# Antibody variants against a DUF6922 domain-containing protein

The target was a DUF6922 domain-containing protein from the FCB group.

Target sequence: MKRVKPVLRRTLFWDVSFDGIDYESNARFVIGRVLGRGNFEDWKELCRYYGLDRIRDEALQLRYMDKITLSFCKAIFDIPEERFRCCNTDPSIKKLWNY

Starting antibody Fv, numbered sequentially along each chain: VH: QVQLVESGGGVVQPGRSLRLSCAASGFTLRDYIMHWVRQAPGKGLEWVAVMIGEGFPSDYVDSVKGRFTISRDNSKNTLYLQMNRLRAEDTAVYYCARHERLVIDDDEGGGSVGMDVWGQGTTVTVSS VL: DIQMTQSPSSLSASVGDRVTITCRASQGIRIDLGWYQQKPGKAPKRLIYAAYKLDSGVPSRFSGSGSGTEFTLTISSVQPEDFVTYYCLQYFNPHSTFGGGTKVEIK

In silico complex, binder last:
């Protein structure tokens, strides 16, 4: 049974094919984009569609999060920084976060 | 194989109009985000305009808003820049550039790729 | 509009030197930054996209780093063909912005 698709601002996805987004198989991409660029209304839609548990689980697997987004996720999910994949960067990816 | 070729440059007087063309080959223009970028003699690169497509509005650098219009003809696989009320400051080499849409199978949405293919440019000189 | 401040505007180096070029954004742009090389009389060529990803065919002596507001292009050992001009480009928004450029000159 399909849920009603999230109603998100199109401008979040200006650089992809908007109609090509699969909200089930591309969940991590969508969650990452809203966490990084979304407003409060986008966040509410994200929570409605995915639920906080799914958002937490996908956020933990993001390779990149800016400092503001990471701080938000640490606070709202009550998870220490070392649990996030973005904070356990493979040395071969180098200093993307070490600016 | 993938190629962009600009044309339509020339010498024109201030206040006149000129239309630049950018013919695309080796790819379907409507599937890509397209830009115009210019470079005044001895100066750096300046972004001019973007056509996103898919119902998004085009956008322009402030100095050309209301004077320049980006458009395309998908049947001719050609991008255009209509330049009205030209000024001496518009003198530059004009490039068109292709911007690939992000492939969603990157589960992190690892950033857009920027301008990957450029034409060789067409020169616009605005002088009296 | 997002302003990109690129430094230095020019630098001198000898073949084999390590060269570092910096761009700062007026606001956070995540990793939506590219580095471009331009030889005199030619169109720009992409070297790096997504702050750190090397474009196909670009020598491994080029590397990019940074995120958010501060970004660096490094040439680990400058070669004779590298004495040209470099630009950063932000494409976080559709309204893209170039840095002012850095001319790398032979000492």
């Amino acid at each position: 049974m399909k849920r009603v698709k999230p109603v998100l601002r199109r401008t979040l996805f200006w650089d992809v094919s908007f109609d090509g987004i699969d909200y089930e198989s591309n969940a991590r991409f969508v969650i990452g984009r809203v966490l990084g660029r979304g407003n409060f209304e986008d966040w509410k839609e994200l929570c409605r569609y995915y639920g906080l548990d799914r958002i937490r689980d996908e956020a933990l697997q993001l390779r990149y999060m800016d400092k503001i987004t990471l701080s938000f996720c640490k606070a709202i999910f009550d998870i220490p920084e070392e649990r996030f994949r973005c904070c356990n960067t493979d040395p071969s990816i180098k200093k993307l976060w070490n600016y | 194989q993938v190629q962009l070729v600009e044309s339509g440059g020339g010498v024109v007087q201030p206040g006149r109009s000129l239309r630049l063309s950018c013919a695309a080959s080796g790819f379907t223009l409507r599937d890509y985000i397209m830009h115009w970028v210019r470079q005044a003699p001895g100066k750096g690169l300046e972004w001019v305009a973007v056509m996103i497509g898919e119902g998004f509005p085009s956008d322009y650098v402030d100095s050309v808003k209301g004077r320049f219009t980006i458009s395309r003809d998908n049947s001719k696989n050609t991008l255009y820049l209509q330049m009205n009320r030209l000024r001496a400051e518009d003198t530059a080499v004009y490039y068109c550039a292709r911007h690939e849409r992000l492939v969603i199978d990157d589960d992190e949405g690892g950033g857009s790729v920027g301008m990957d293919v450029w034409g060789q440019g067409t020169t616009v000189t605005v002088s009296s | 509009d997002i302003q990109m401040t690129q430094s230095p505007s020019s630098l001198s180096a000898s073949v084999g030197d390590r060269v570092t070029i910096t761009c700062r954004a007026s606001q956070g742009i995540r990793i939506d930054l590219g580095w471009y090389q331009q030889k005199p009389g030619k169109a720009p060529k992409r070297l790096i996209y997504a702050a750190y990803k090397l474009d196909s065919g670009v020598p491994s002596r080029f590397s990019g780093s940074g995120s958010g507001t501060e970004f660096t292009l490094t040439i680990s050992s400058v070669q004779p063909e590298d004495f040209v001009t470099y630009y950063c480009l932000q494409y976080f928004n559709p309204h893209s912005t170039f840095g002012g450029g850095t001319k790398v000159e032979i000492k």

All structures and changes in binding described here were computed, not measured.

## Round 1

Heavy G55Q, heavy E108W and light F92W were introduced together. G55 had grazed target R10, E108 had formed a salt bridge with target R63, and F92 had rested against target R37. Predicted binding was essentially unchanged, so the starting design remained the parent. Q55 hydrogen-bonded to target D19, and W108 lay against target R63, Y64 and W97, perhaps only offsetting the broken salt bridge and lost packing on target V16.

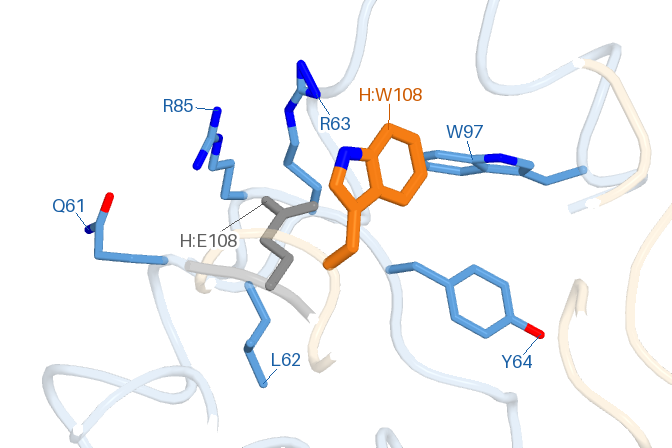
Heavy E108W near target R63, Y64 and W97, with the old side chain gray, the new one orange and target residues blue. The close-ups each come from a single predicted structure, whose polar contacts are dashed; some don't hold up in repeat predictions, and the text doesn't count them.

## Round 2

Heavy D106N and light Y52Q replaced an aspartate that skimmed target F29 and a tyrosine packed against target L96. Neither a gain nor a loss was predicted. N106 hydrogen-bonded to the backbone of target S25 and R28, while Q52 scarcely reached L96, so the effects may have cancelled.

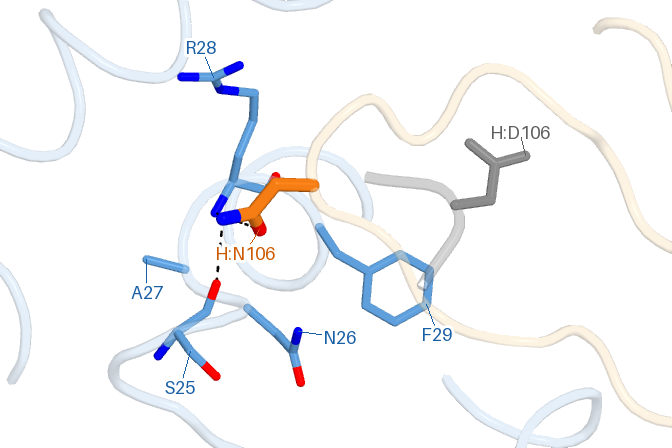
Heavy D106N near target S25, N26 and R28, with the old binder superimposed on the new pose.

## Round 3

Heavy I104P was combined with light R30Q and I31L. In CDR-H3, I104 had covered target V16, I21, N26 and F29. In CDR-L1, R30 had touched target Y64 close to target R37, and I31 had no stable contact.

The result was a predicted gain, and this design became the parent. P104 kept the contacts other than I21, Q30 hydrogen-bonded to the backbone of target G36, and L31 met Y64. Removing a positive charge beside R37 plausibly helped, although no replacement was tested alone.

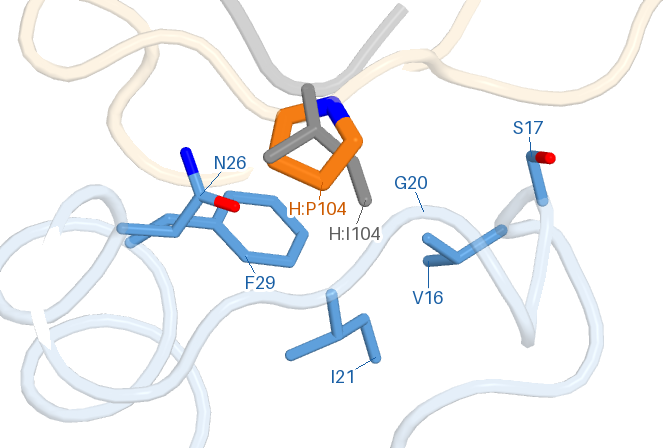
Heavy I104P beside target V16, N26 and F29.

## Round 4

Heavy F56V and light Q30V placed valine at two sites. F56, in CDR-H2, had spanned target R10, T11 and W14, and Q30 had bonded to target G36. A predicted loss followed. V56 reached only R10, and V30 touched target Y64 but had no side-chain group capable of hydrogen bonding. Either deficit could have been responsible.

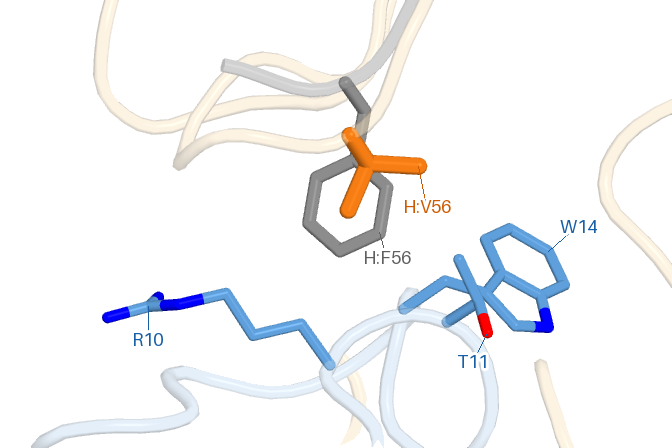
Heavy F56V near target R10, T11 and W14.

## Round 5

This round comprised heavy F56G, heavy R101N and light F92V. The original residues had lain against target R10, T11 and W14 (F56), V16 and S17 (R101), and R37 (F92). The variant showed a predicted loss, and its pose shifted. N101 added a backbone hydrogen bond with S17, but G56 lost steady contact and V92 kept only a backbone bond to R37. Removing both aromatic rings may have loosened the fit.

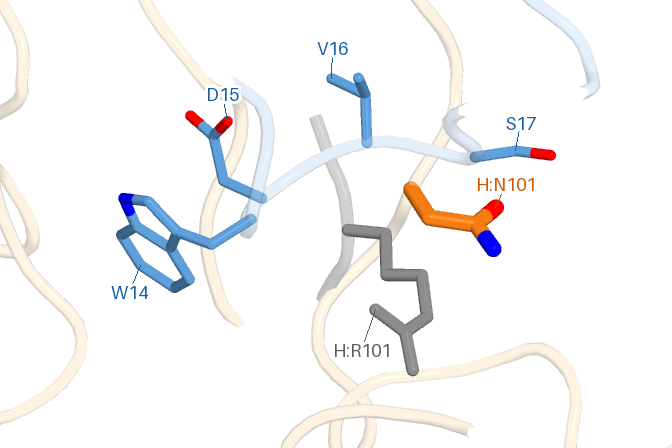
Heavy R101N beside target V16 and S17.

## Round 6

Heavy S112G accompanied light D32S and F92R. S112 had brushed target D15, while D32 had paired with the charge of target R37 and F92 had packed against it. The prediction hardly moved. S32 hydrogen-bonded to R37, and R92 still lay against it despite their like charges, adding a backbone bond to target W14. These contacts may have compensated for the missing salt bridge.

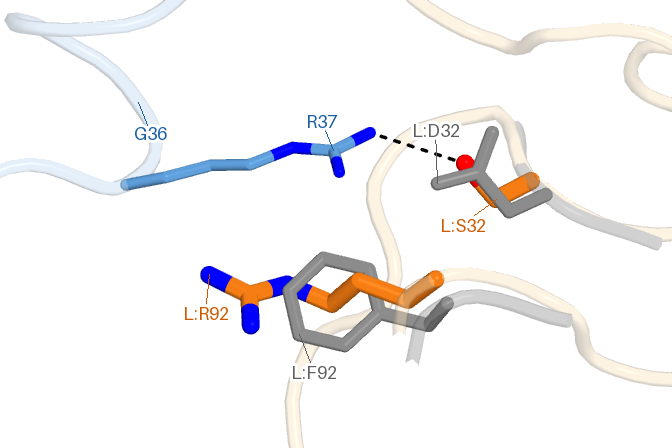
Light F92R and D32S near target G36 and R37.

## Round 7

Heavy D105W, heavy E108F and light F92W introduced large aromatic side chains. D105 had grazed target F29, E108 lacked a stable contact in this parent, and F92 adjoined target R37. Predicted binding stayed level. W105 only skimmed target N26, F108 met target R63, and W92 packed on R37 without the earlier backbone bond. The extra bulk apparently found little useful surface.

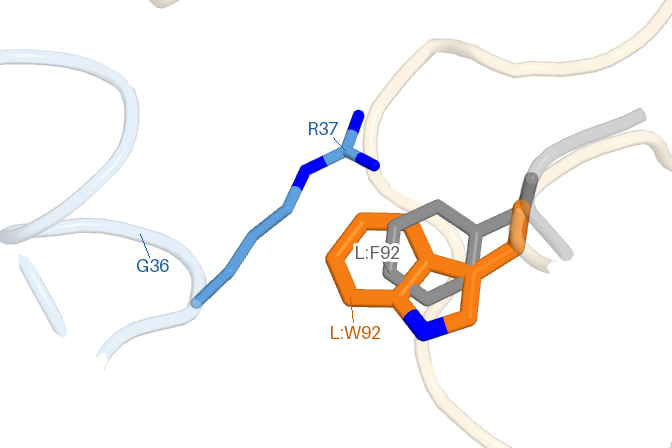
Light F92W near target G36 and R37.

## Round 8

Heavy G109P and light P94G altered both CDR3 loops. G109 had made no lasting contact, whereas P94 had rested on target W14. The pair produced a predicted gain and was carried into the new parent. P109 packed against target R63 and W97, and although G94 scarcely touched W14, heavy S112 now reached it. Proline may have both supplied nonpolar surface and stiffened a glycine-rich stretch, but its contribution was not isolated.

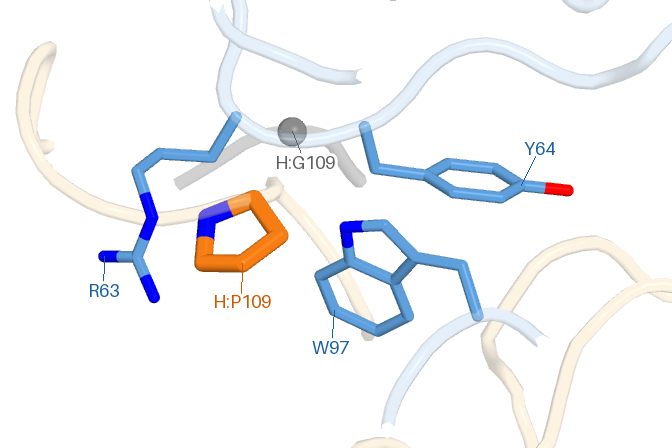
Heavy G109P beside target R63, Y64 and W97.

## Round 9

Light L31M and Y91L replaced a leucine touching target Y64 and W97 and a tyrosine at the fringe of target W14. The outcome was a predicted loss. L91 remained marginal, M31 kept only Y64, and heavy P109 also lost W97. Branched leucine may have fitted these aromatic residues better than flexible methionine.

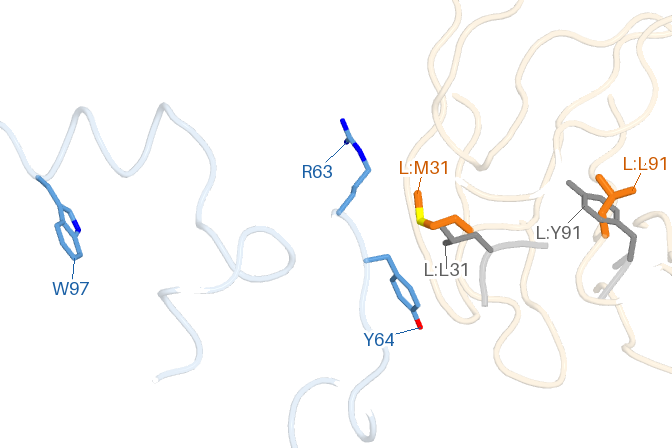
Light L31M and Y91L, shown with target R63, Y64 and W97.

## Round 10

Heavy F56Y was paired with the reversion light G94P. F56 had contacted target R10, T11 and W14, and G94 had just reached W14. No appreciable change was predicted. Y56 retained R10 and W14 and hydrogen-bonded to the R10 backbone, while P94 regained W14. Either aromatic ring thus seemed acceptable at heavy 56, and glycine seemed inessential at light 94.

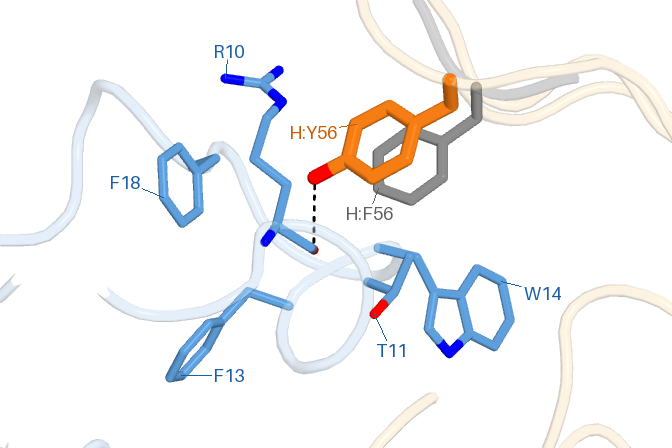
Heavy F56Y near target R10, T11 and W14.

## Round 11

Heavy I52Y and H99L changed two residues that both packed against target W14. The predicted loss was large. Y52 held no steady contact, L99 only brushed W14, and hydrogen bonds to target R10 and R33 disappeared elsewhere. The pocket around the tryptophan probably required closely matched side-chain shapes.

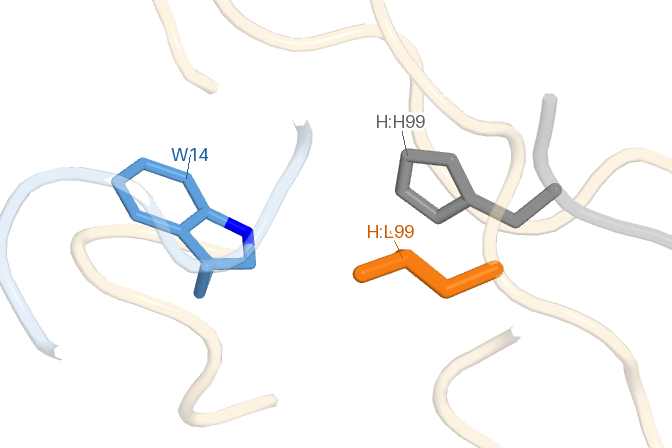
Heavy H99L beside target W14.

## Round 12

Heavy R101L, L102F and G110S all fell within CDR-H3. R101 had lain along target D15 and V16, L102 had touched target F29 and bonded backbone to backbone with D15, and the G110 backbone had bonded to target R33. Together they gave a predicted loss. L101 and S110 disengaged, and F102 covered V16 and F29 without the D15 bond, suggesting a less well seated loop.

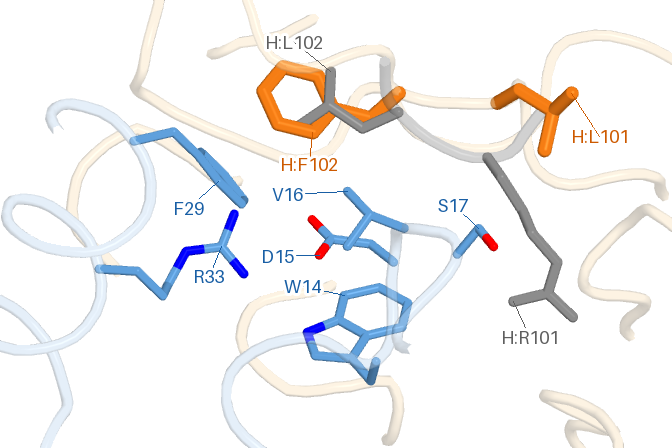
Heavy L102F and R101L near target D15, V16 and F29.

## Round 13

Heavy E108D was tested with the reversion light Q30R. E108 had skimmed target R63, while Q30 had hydrogen-bonded to target G36 and D66 and packed against target R37 and Y64. Again a loss was predicted. D108 made no stable contact. R30 formed a salt bridge with D66 but lost the G36 bond and sat near R37, whose repulsion may have outweighed the new attraction.

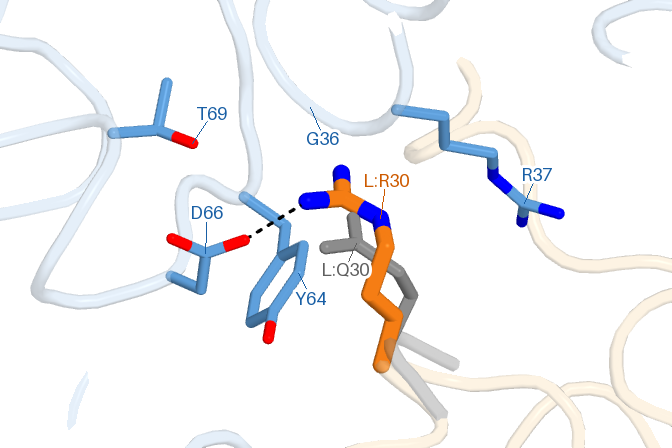
Light Q30R among target G36, R37, Y64 and D66.

## Round 14

Light Q30R was next combined with heavy R101P and L102F. In the parent, Q30 bridged target G36 and D66, R101 touched target D15 and V16, and L102 engaged D15 and target F29. This variant also registered a predicted loss. P101 met target S17, F102 made backbone bonds with D15 and S17, and R30 bonded to both G36 and D66. These contacts did not explain the outcome, though repulsion between R30 and target R37 remained a candidate.

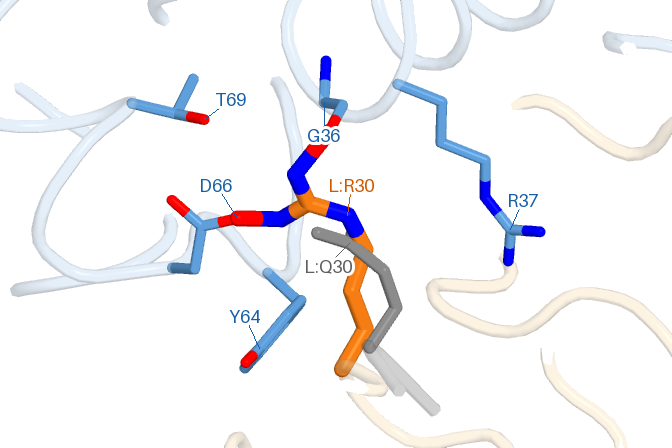
Light Q30R near target G36, R37 and D66.

## Round 15

The replacements were heavy D106I, heavy D107E and light Q30M. D106 had hydrogen-bonded to the backbone of target R28 and F29, D107 had formed a salt bridge with R28, and Q30 had bonded to target G36 and D66. They brought a predicted loss. E107 switched its salt bridge to target R85, while I106 and M30 offered only packing. Removing polar groups from sites with hydrogen-bond partners was a likely cost.

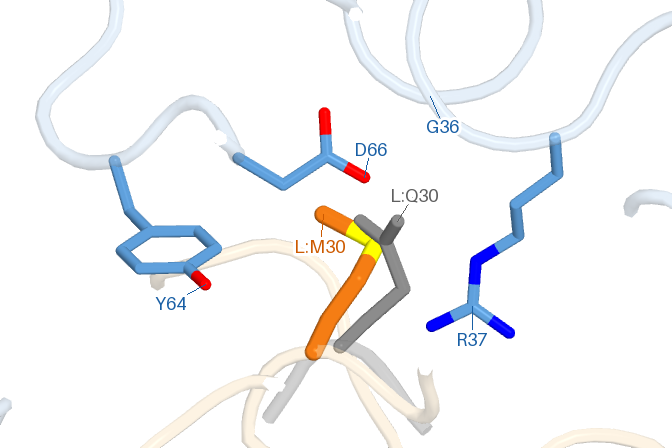
Light Q30M beside target G36, R37, Y64 and D66.

## Round 16

Heavy H99M was joined by light L31I and Y52E. H99 had packed against target W14, L31 against target Y64 and W97, and Y52 against target L96 and W97. A large predicted loss resulted. M99 still touched W14, but I31 kept only Y64, E52 disengaged, and heavy P109 lost its contacts. Glutamate probably suited the hydrophobic L96–W97 patch poorly, although methionine may also have been an inadequate substitute for histidine.

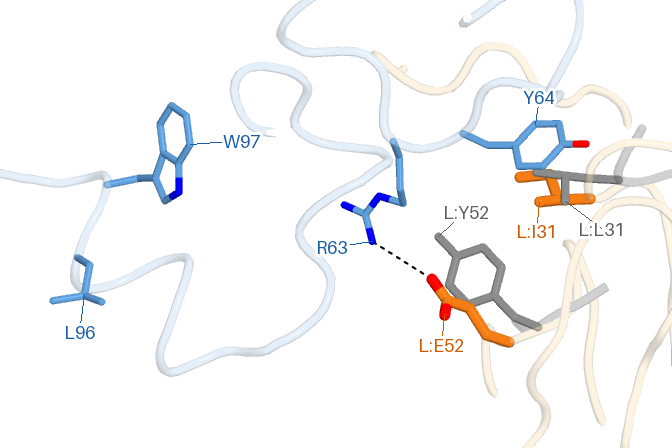
Light L31I and Y52E near target Y64, L96 and W97.

## Round 17

Heavy I33M, P104Y and P109W replaced residues contacting target W14 and D15 (I33), V16, N26 and F29 (P104), and R63 and W97 (P109). The combination incurred a large predicted loss. Y104 kept the same partners, but M33 lost D15, W109 moved to target Y64, and heavy H99 lost W14. Exchanging both prolines for bulky residues may have distorted CDR-H3.

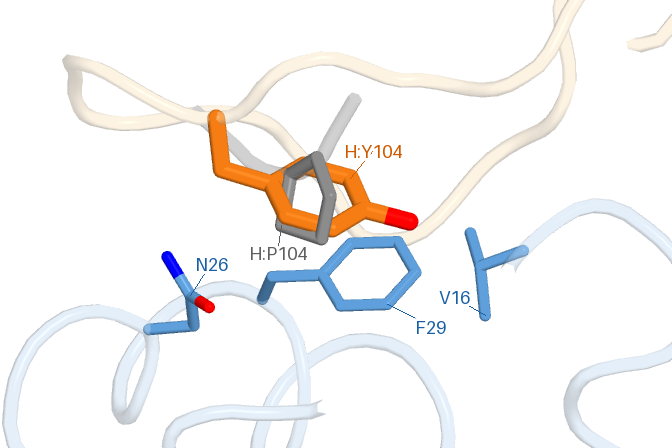
Heavy P104Y beside target V16, N26 and F29.

## The final design and the preferences of the target

The best design was that of round 8, carrying heavy I104P and G109P with light R30Q, I31L and P94G. It showed a large predicted gain over the start, and its interface was modelled with confidence.

Final sequence: VH: QVQLVESGGGVVQPGRSLRLSCAASGFTLRDYIMHWVRQAPGKGLEWVAVMIGEGFPSDYVDSVKGRFTISRDNSKNTLYLQMNRLRAEDTAVYYCARHERLVPDDDEPGGSVGMDVWGQGTTVTVSS VL: DIQMTQSPSSLSASVGDRVTITCRASQGIQLDLGWYQQKPGKAPKRLIYAAYKLDSGVPSRFSGSGSGTEFTLTISSVQPEDFVTYYCLQYFNGHSTFGGGTKVEIK

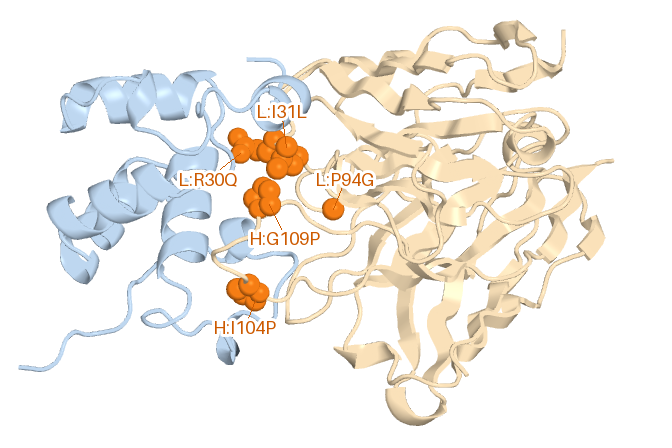
The final complex, with the target pale blue, the binder pale orange and side chains differing from the start as orange spheres.

Because replacements were always combined, preferences at single positions remained inferences. The predictions favored enclosing target W14 with heavy I33, I52 and H99 and an aromatic residue at heavy 56. Every large loss involved replacing H99 or losing its contact. In CDR-H3, they favored R101 and L102 along target D15 and V16, compact prolines at 104 and 109, glycine at 110, and polar residues at 106 and 107 facing target R28.

On the light chain, they favored a neutral hydrogen-bonding glutamine at 30, between target G36, R37 and D66, with L31 and Y52 covering the patch formed by target Y64, L96 and W97. Heavy 108 and light 92 appeared comparatively tolerant. The changes to avoid were small residues at heavy 56, bulky substitutes for the two prolines, arginine or nonpolar residues at light 30, and a negative charge at light 52.